Side-chain recognition of FlgN by a minibinder

The target was the flagellar biosynthesis protein FlgN from Cellvibrionaceae. Its binding site was largely helical and combined two stretches distant in sequence, each offering aliphatic side chains bordered by charged ones.

Target sequence: MSSVHVSAQAVRQLIEQDILVAQQLTKLLEQEHQVLQSRDSEQLNRIVAEKQHCMARLEGSAKQRGGWISFLAERTGMAPKDCWLRLLEELKDPALLPLWEEFQLKLNGCKEHNDVNGKIISRGQKTLKQLLGLLRGQSIDTPRLYNASGDAHRQSASHTVIKA

Starting sequence of the 75-residue minibinder: MSIEERIRSAKTRDEKIAAAAEGLAEDIREEAGDDRDDRIFRLRYLELNPGPYGDDPDAKEIFRRALRLLEGDEQ

The binder's third helix laid Phe41 and Tyr45 against the target's Leu36 and Leu44, and Arg42 and Leu46 against the region around the target's Ile121. Its other helices and a loop covered a strip of target leucines from Leu128 to Leu135, while aspartates paired with the target's Arg39 and Arg136. All structures and outcomes described here were predicted by computation, and none was checked by experiment. Each variant was made from, and compared with, the best binder so far, called the incumbent.

The first variant was R13K+K16Y+R42Q. Arg13 had lain near the target's like-charged Arg136, Lys16 had touched its Leu135, and Arg42 had contacted its Ile120 and Ile121, hydrogen-bonding to the Ile120 backbone. The combination was predicted to impair binding and was dropped. No reliable placement emerged, so the loss of that hydrogen bond was only one possible cause.

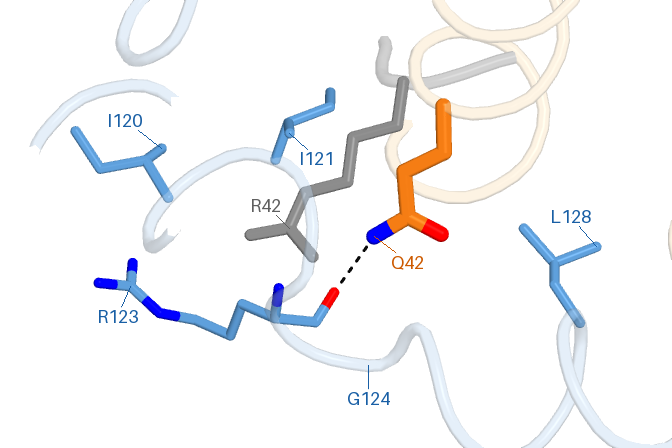
R42Q near the target's Ile120, Ile121 and Arg123, with the old side chain in gray, the new one in orange and target residues in blue. Here and below, any dashes link polar atoms that lie close in one sampled model; the text follows the consensus of the predictions, so the two can differ.

F41S+L46W+N49L altered the third helix. Phe41 had covered the target's patch around Leu36 and Leu44, Leu46 had met its Ile121, Gly124 and Gln125, and Asn49 had grazed its Val48, Lys51 and Gln52. This variant underperformed in silico and could not be positioned with confidence. Serine may have left the patch uncovered, or tryptophan may have been too bulky.

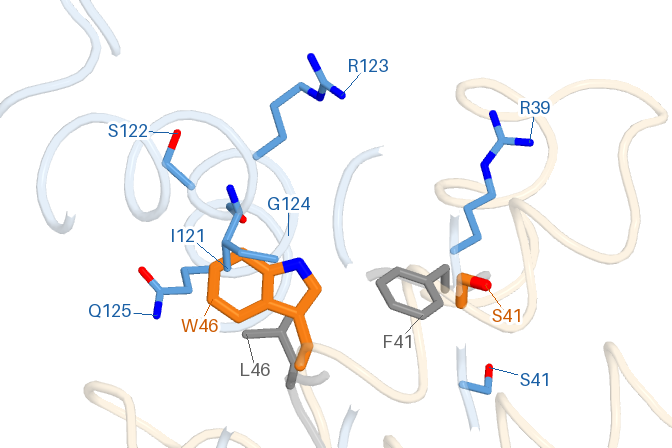
F41S and L46W, overlaid on the earlier pose, with the target's Arg39, Ser41, Ile121 and Gly124.

In K16E+F41L+D58E, Phe41 was replaced along with two neighbours of the target's Leu135, Lys16 and Asp58, the latter also paired with the target's Arg136. Binding was predicted to be impaired. The geometry of the complex was again uncertain, leaving no contacts from which to explain the result.

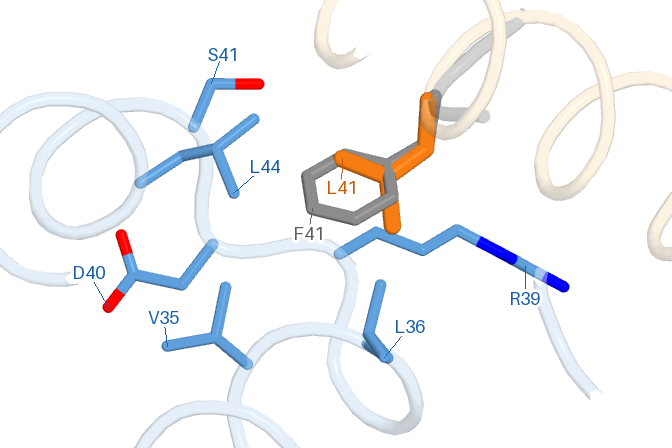
F41L, overlaid on the earlier pose, among the target's Val35, Leu36, Arg39 and Leu44.

P52E replaced a loop proline that only brushed the target's Gln125. It outperformed the starting design in silico by a wide margin and became the incumbent. Glu52 made just a glancing contact with the target's Lys129, while the binder's Leu24 came to rest on the target's Thr127. These small changes hardly explained the gain, although a freer loop or an acid near a lysine might have helped.

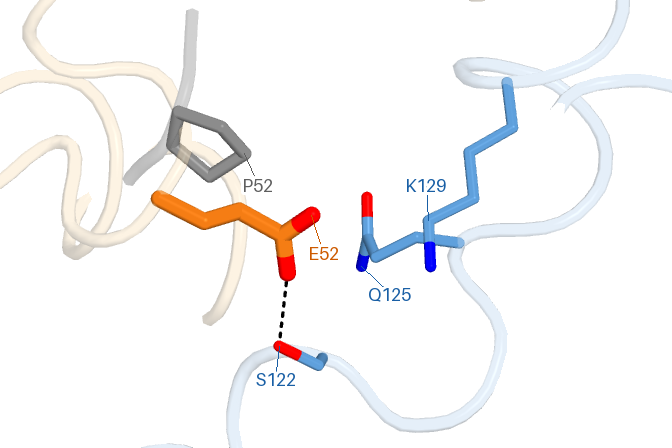
P52E beside the target's Ser122, Gln125 and Lys129.

E4P+L24F changed Glu4, which lay in the first helix against the target's Leu134 and Ile140, and Leu24, which lay in the second against the target's Thr127. The pair was predicted to improve binding and was carried forward. Pro4 still touched the target's Leu134, and Phe24 spread across its Gly124, Thr127, Leu128 and Leu131. The binder's Asp27 and Glu30 also gained salt bridges to the target's Arg123. The ring probably covered this nonpolar helix face more fully than leucine had, but its contribution could not be separated from that of the proline.

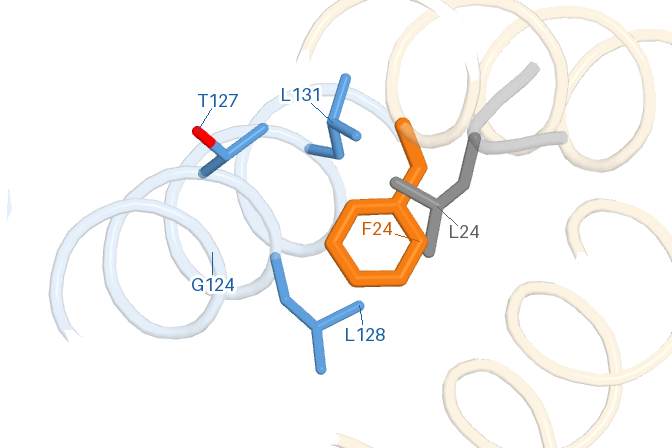
L24F against the target's Gly124, Thr127, Leu128 and Leu131.

Q75N shortened the binder's C-terminal side chain, which had no persistent contact with FlgN. Predicted binding was essentially unchanged, and the incumbent stayed. Asn75 likewise found no partner, consistent with a conservative exchange away from the interface.

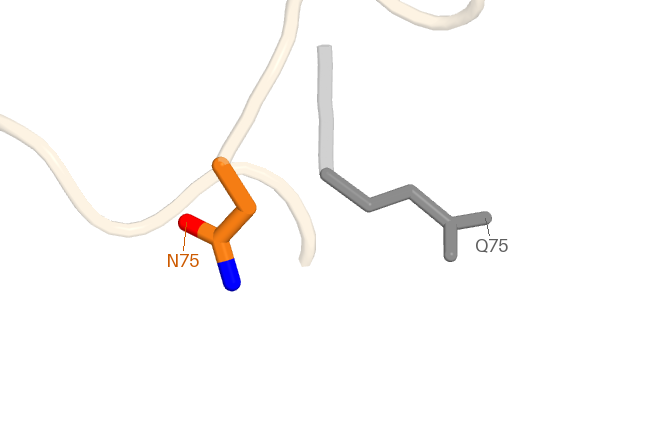
Q75N, with no target residue near enough to be drawn.

D38N+R42V removed two charges from the third helix. Asp38 had formed a salt bridge with the target's Arg39, and Arg42, though close to that same positive charge, had bonded to the target's Ile120 backbone. The variant underperformed badly in silico. Asn38 and Val42 merely skimmed the target's His33 and Ile120, respectively, and the binder's Tyr45 lost its hydrogen bond to the target's Glu32. The original polar links may have held the helix in register.

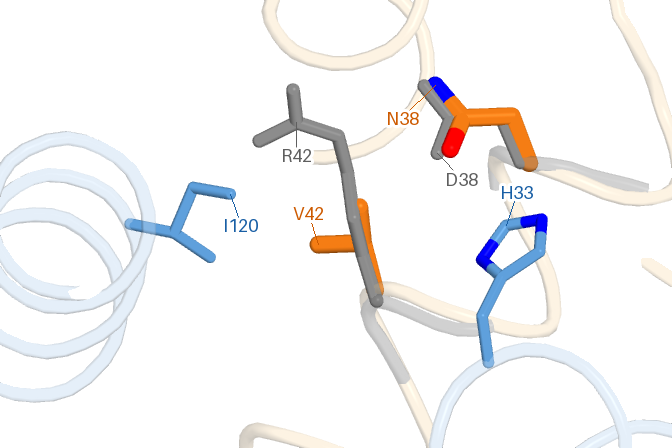
D38N and R42V near the target's His33 and Ile120, with the earlier binder overlaid on the new pose.

D38Y+F41L+D58S exchanged the aspartates paired with the target's Arg39 and Arg136, together with the ring over its Leu36 and Leu44. A large impairment of binding was predicted. Tyr38 leaned on the target's Arg39 without a complementary charge, Leu41 no longer reached its Leu44, and Ser58 only grazed its Leu132 and Leu135. The binder's Asp35 took up a salt bridge to that Arg39, apparently too little to offset the lost pairing and coverage.

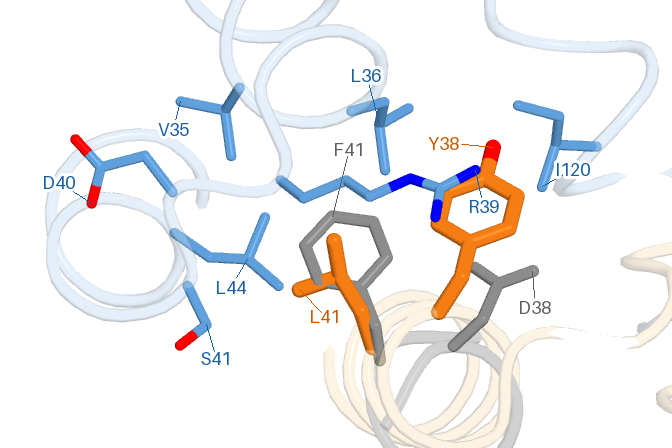
D38Y and F41L with the target's Leu36, Arg39, Ser41 and Leu44.

In G23F+E31S+D58Y, Gly23 had scarcely reached the target's Leu131, Glu31 had rested on its Arg123, and Asp58 had paired with its Arg136. The variant fell far short of the incumbent in silico. Phe23 met the target's Thr127 and Leu131, and Tyr58 its Leu132 and Leu135, but Ser31 made no lasting contact and the binder's Glu30 lost its salt bridge. Added nonpolar contact seemed a poor substitute for acids facing the target's arginines.

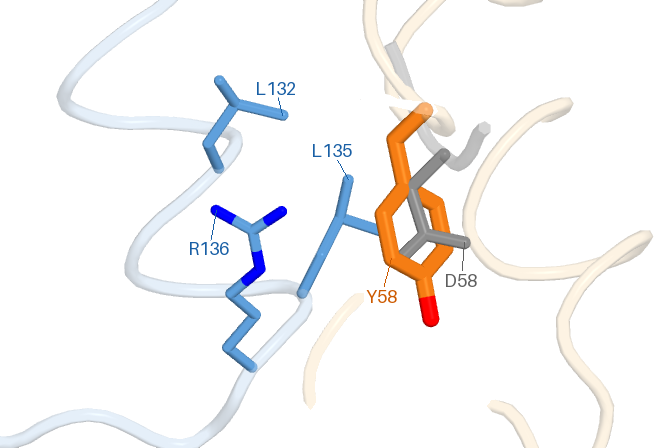
D58Y beside the target's Leu132, Leu135 and Arg136.

R42V+L46T put short, branched residues in place of the arginine bonded to the target's Ile120 and the leucine spanning its Ile121, Gly124 and Gln125. The mutations were predicted to impair binding. Val42 touched the target's Ile120 without the hydrogen bond, and Thr46 reached only its Gly124. Reduced reach was a plausible cause, as was the lower helix propensity of beta-branched residues.

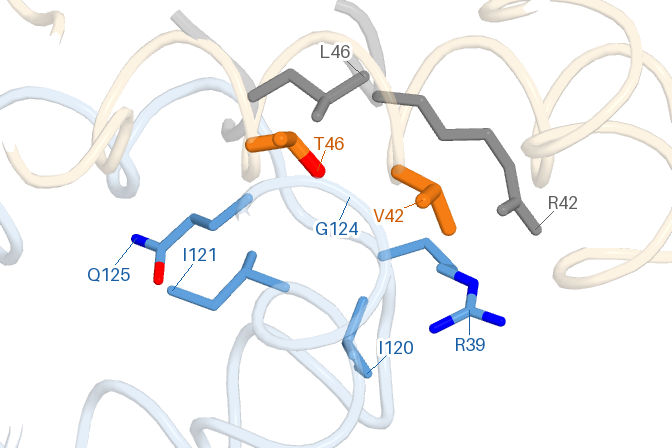
R42V and L46T facing the target's Ile120, Ile121, Gly124 and Gln125.

G51W placed a tryptophan at a loop glycine that had lightly touched the target's Gln125. In silico, it greatly underperformed the incumbent. Trp51 lodged against the target's Lys51, Met55, His159 and Ile162, but the binder shifted, and its Asp27 lost its links to the target's Arg123 and Thr127. Making room for the indole, or losing glycine's backbone freedom, probably disturbed the fit elsewhere.

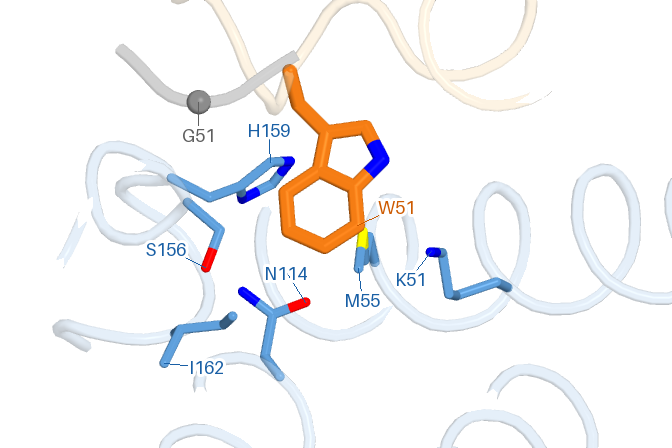
G51W among the target's Lys51, Met55, His159 and Ile162, with the earlier binder overlaid on the new pose.

R8Y+E31Q involved Arg8, in marginal contact with the target's Leu134, and Glu31, which lay on its Arg123. The prediction was for impaired binding. Tyr8 had no stable partner and Gln31 kept the old contact, while the binder's Arg42 lost its backbone hydrogen bond. Neutralizing an acid beside an arginine may have mattered, but the local contacts gave no clear explanation.

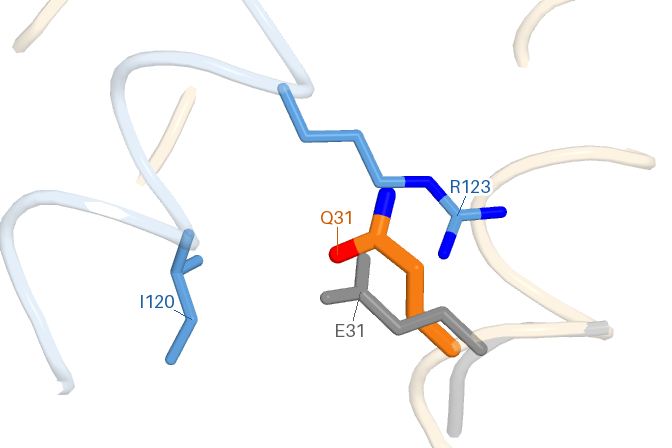
E31Q near the target's Ile120 and Arg123, with the earlier binder overlaid on the new pose.

E30K+I62K introduced lysines at Glu30, a salt-bridge partner of the target's Arg123, and at Ile62, which sat in the fourth helix against the target's Leu128. Binding was predicted to be severely impaired. Lys30 made no sustained contact, Lys62 lay against the target's Leu135, and the binder moved, loosening its second helix from the leucine strip. Positive charge probably suited neither the arginine nor the nonpolar surface.

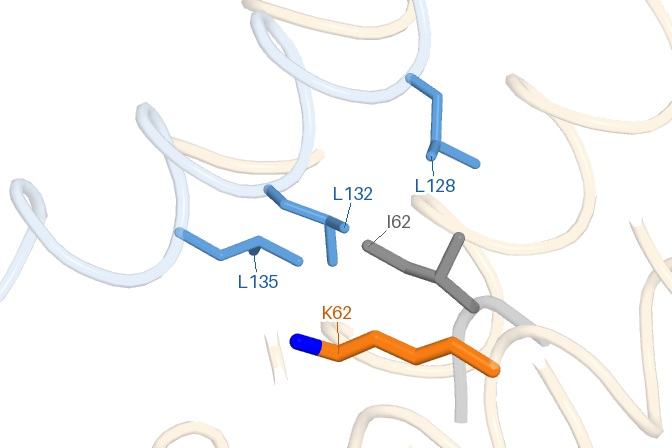
I62K with the target's Leu128, Leu132 and Leu135.

I7V+F24K+Y45M spanned three helices. Ile7 had touched the target's Leu134 and Leu135, and Phe24 the face around its Leu128. Tyr45 had bridged both stretches of the site, from the target's Leu36 and Leu44 to its Ile120 and Ile121, while hydrogen-bonding to its Glu32. The variant underperformed heavily in silico. In a shifted pose, Val7 kept the same partners, Lys24 bonded to the target's Thr127 and touched its Leu131, and Met45 met only its Asn117 and Ile121. Loss of the two rings seemed a likelier cause than the trimming of Ile7.

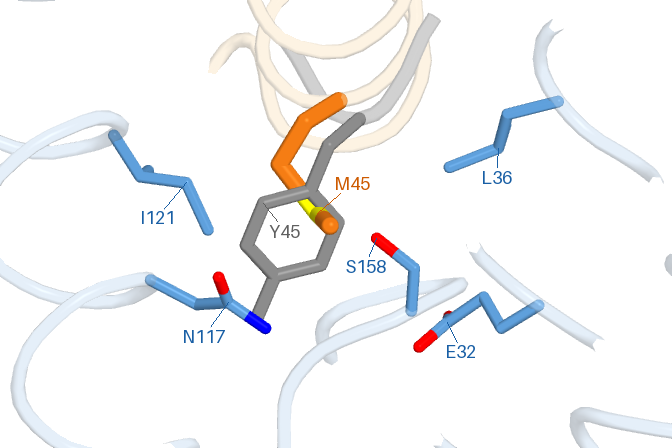
Y45M with the target's Glu32, Leu36, Asn117 and Ile121, the earlier binder overlaid on the new pose.

F24Y+R42E added a hydroxyl to the ring lying on the target's Leu128 and Leu131 and reversed the charge of the residue bonded to its Ile120. This pair was predicted to impair binding greatly. Tyr24 hydrogen-bonded to the target's Gly124 backbone but left its Leu128, Glu42 touched only its Ile121, and the binder's Asp27 lost its polar links. Glutamate could not donate arginine's hydrogen bond, and the hydroxyl may have displaced the ring; either could have contributed.

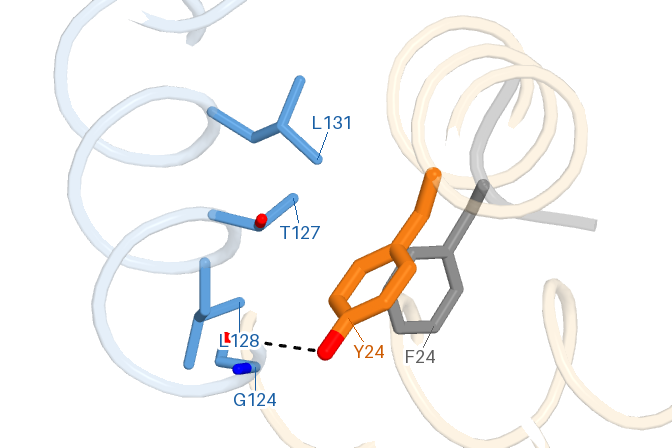
F24Y against the target's Gly124, Thr127, Leu128 and Leu131.

F41D+L48Y changed Phe41, seated on the target's Leu36 and Leu44, and Leu48, which touched its Val48 and made a backbone hydrogen bond to its Gln52. The incumbent far outperformed this variant in silico. Asp41 bonded to the target's Gln37, while Tyr48 took over the two leucines and bonded to the target's Asn45. The binder's Asp38 and Arg42 lost their salt bridge and hydrogen bond, suggesting that covering the patch from another position did not preserve the seating of the helix.

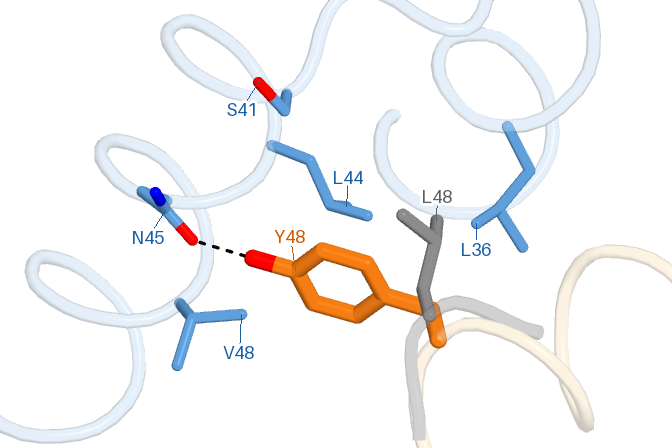
L48Y near the target's Leu36, Leu44, Asn45 and Val48, with the earlier binder overlaid on the new pose.

I17V+F63L reduced two hydrophobic side chains that touched the target's Leu135 and Leu128, respectively. The variant performed about level with the incumbent in silico and was not adopted. Both smaller residues kept their partners, so nonpolar character appeared to matter more here than exact size.

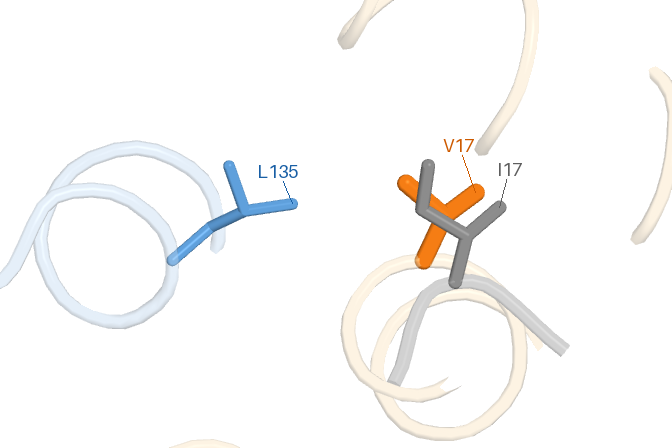
I17V beside the target's Leu135.

P50A+L70F+Q75N replaced Pro50, which brushed the target's Gln125 and Leu128 from the end of the third helix, and two residues with no persistent target contact. It was predicted to improve binding and became the incumbent. None of the new side chains steadily touched FlgN. The binder's Ala20 and Asp58 gained contact with the target's Leu135, but other contacts were lost, and the interface offered no direct explanation. Since Q75N alone had been neutral, an indirect effect of P50A, L70F or both on the binder's shape was plausible.

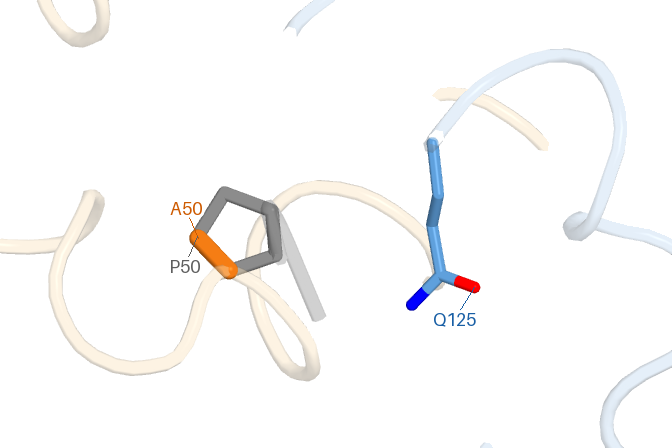
P50A near the target's Gln125.

That variant was the best design overall. It carried E4P+L24F+P50A+P52E+L70F+Q75N, had a confidently predicted interface and far outperformed the starting design in silico.

Final sequence: MSIPERIRSAKTRDEKIAAAAEGFAEDIREEAGDDRDDRIFRLRYLELNAGEYGDDPDAKEIFRRALRLFEGDEN

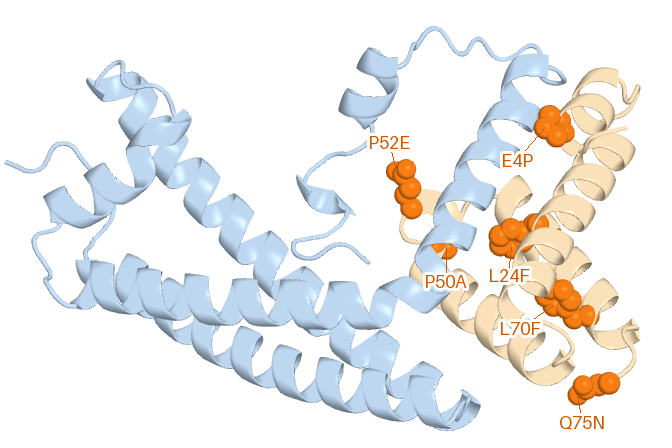
The final complex, with FlgN in pale blue, the binder in pale orange and the side chains that differ from the start as orange spheres.

Taken together, the predictions favored a binder with aromatic and aliphatic side chains over the target's nonpolar surfaces: Phe41 on the Leu36 and Leu44 patch, Tyr45 spanning both stretches of the site and bonding to the target's Glu32, Leu46 on the target's Ile121, and Phe24 on its leucine strip. Binder positions 7, 17, 62 and 63 completed that cover, with somewhat smaller hydrophobic residues tolerated at 17 and 63. Around this core, the favored designs kept Arg42 as a donor to the target's backbone and set acids against its arginines, with Asp38 facing Arg39, Asp27, Glu30 and Glu31 facing Arg123, and Asp56 and Asp58 facing Arg136. Most of these preferences were inferred from combined mutations. The only gain isolated to one mutation came from glutamate in place of proline at loop position 52, which in the final model hydrogen-bonded to the target's His159. The predictions disfavored variants that gave up the rings at 24, 41 or 45, replaced Arg42, neutralized or reversed the bordering acids, put lysine at 24 or 62 on the leucine strip, or placed tryptophan at Gly51, even when the new side chain made contacts of its own.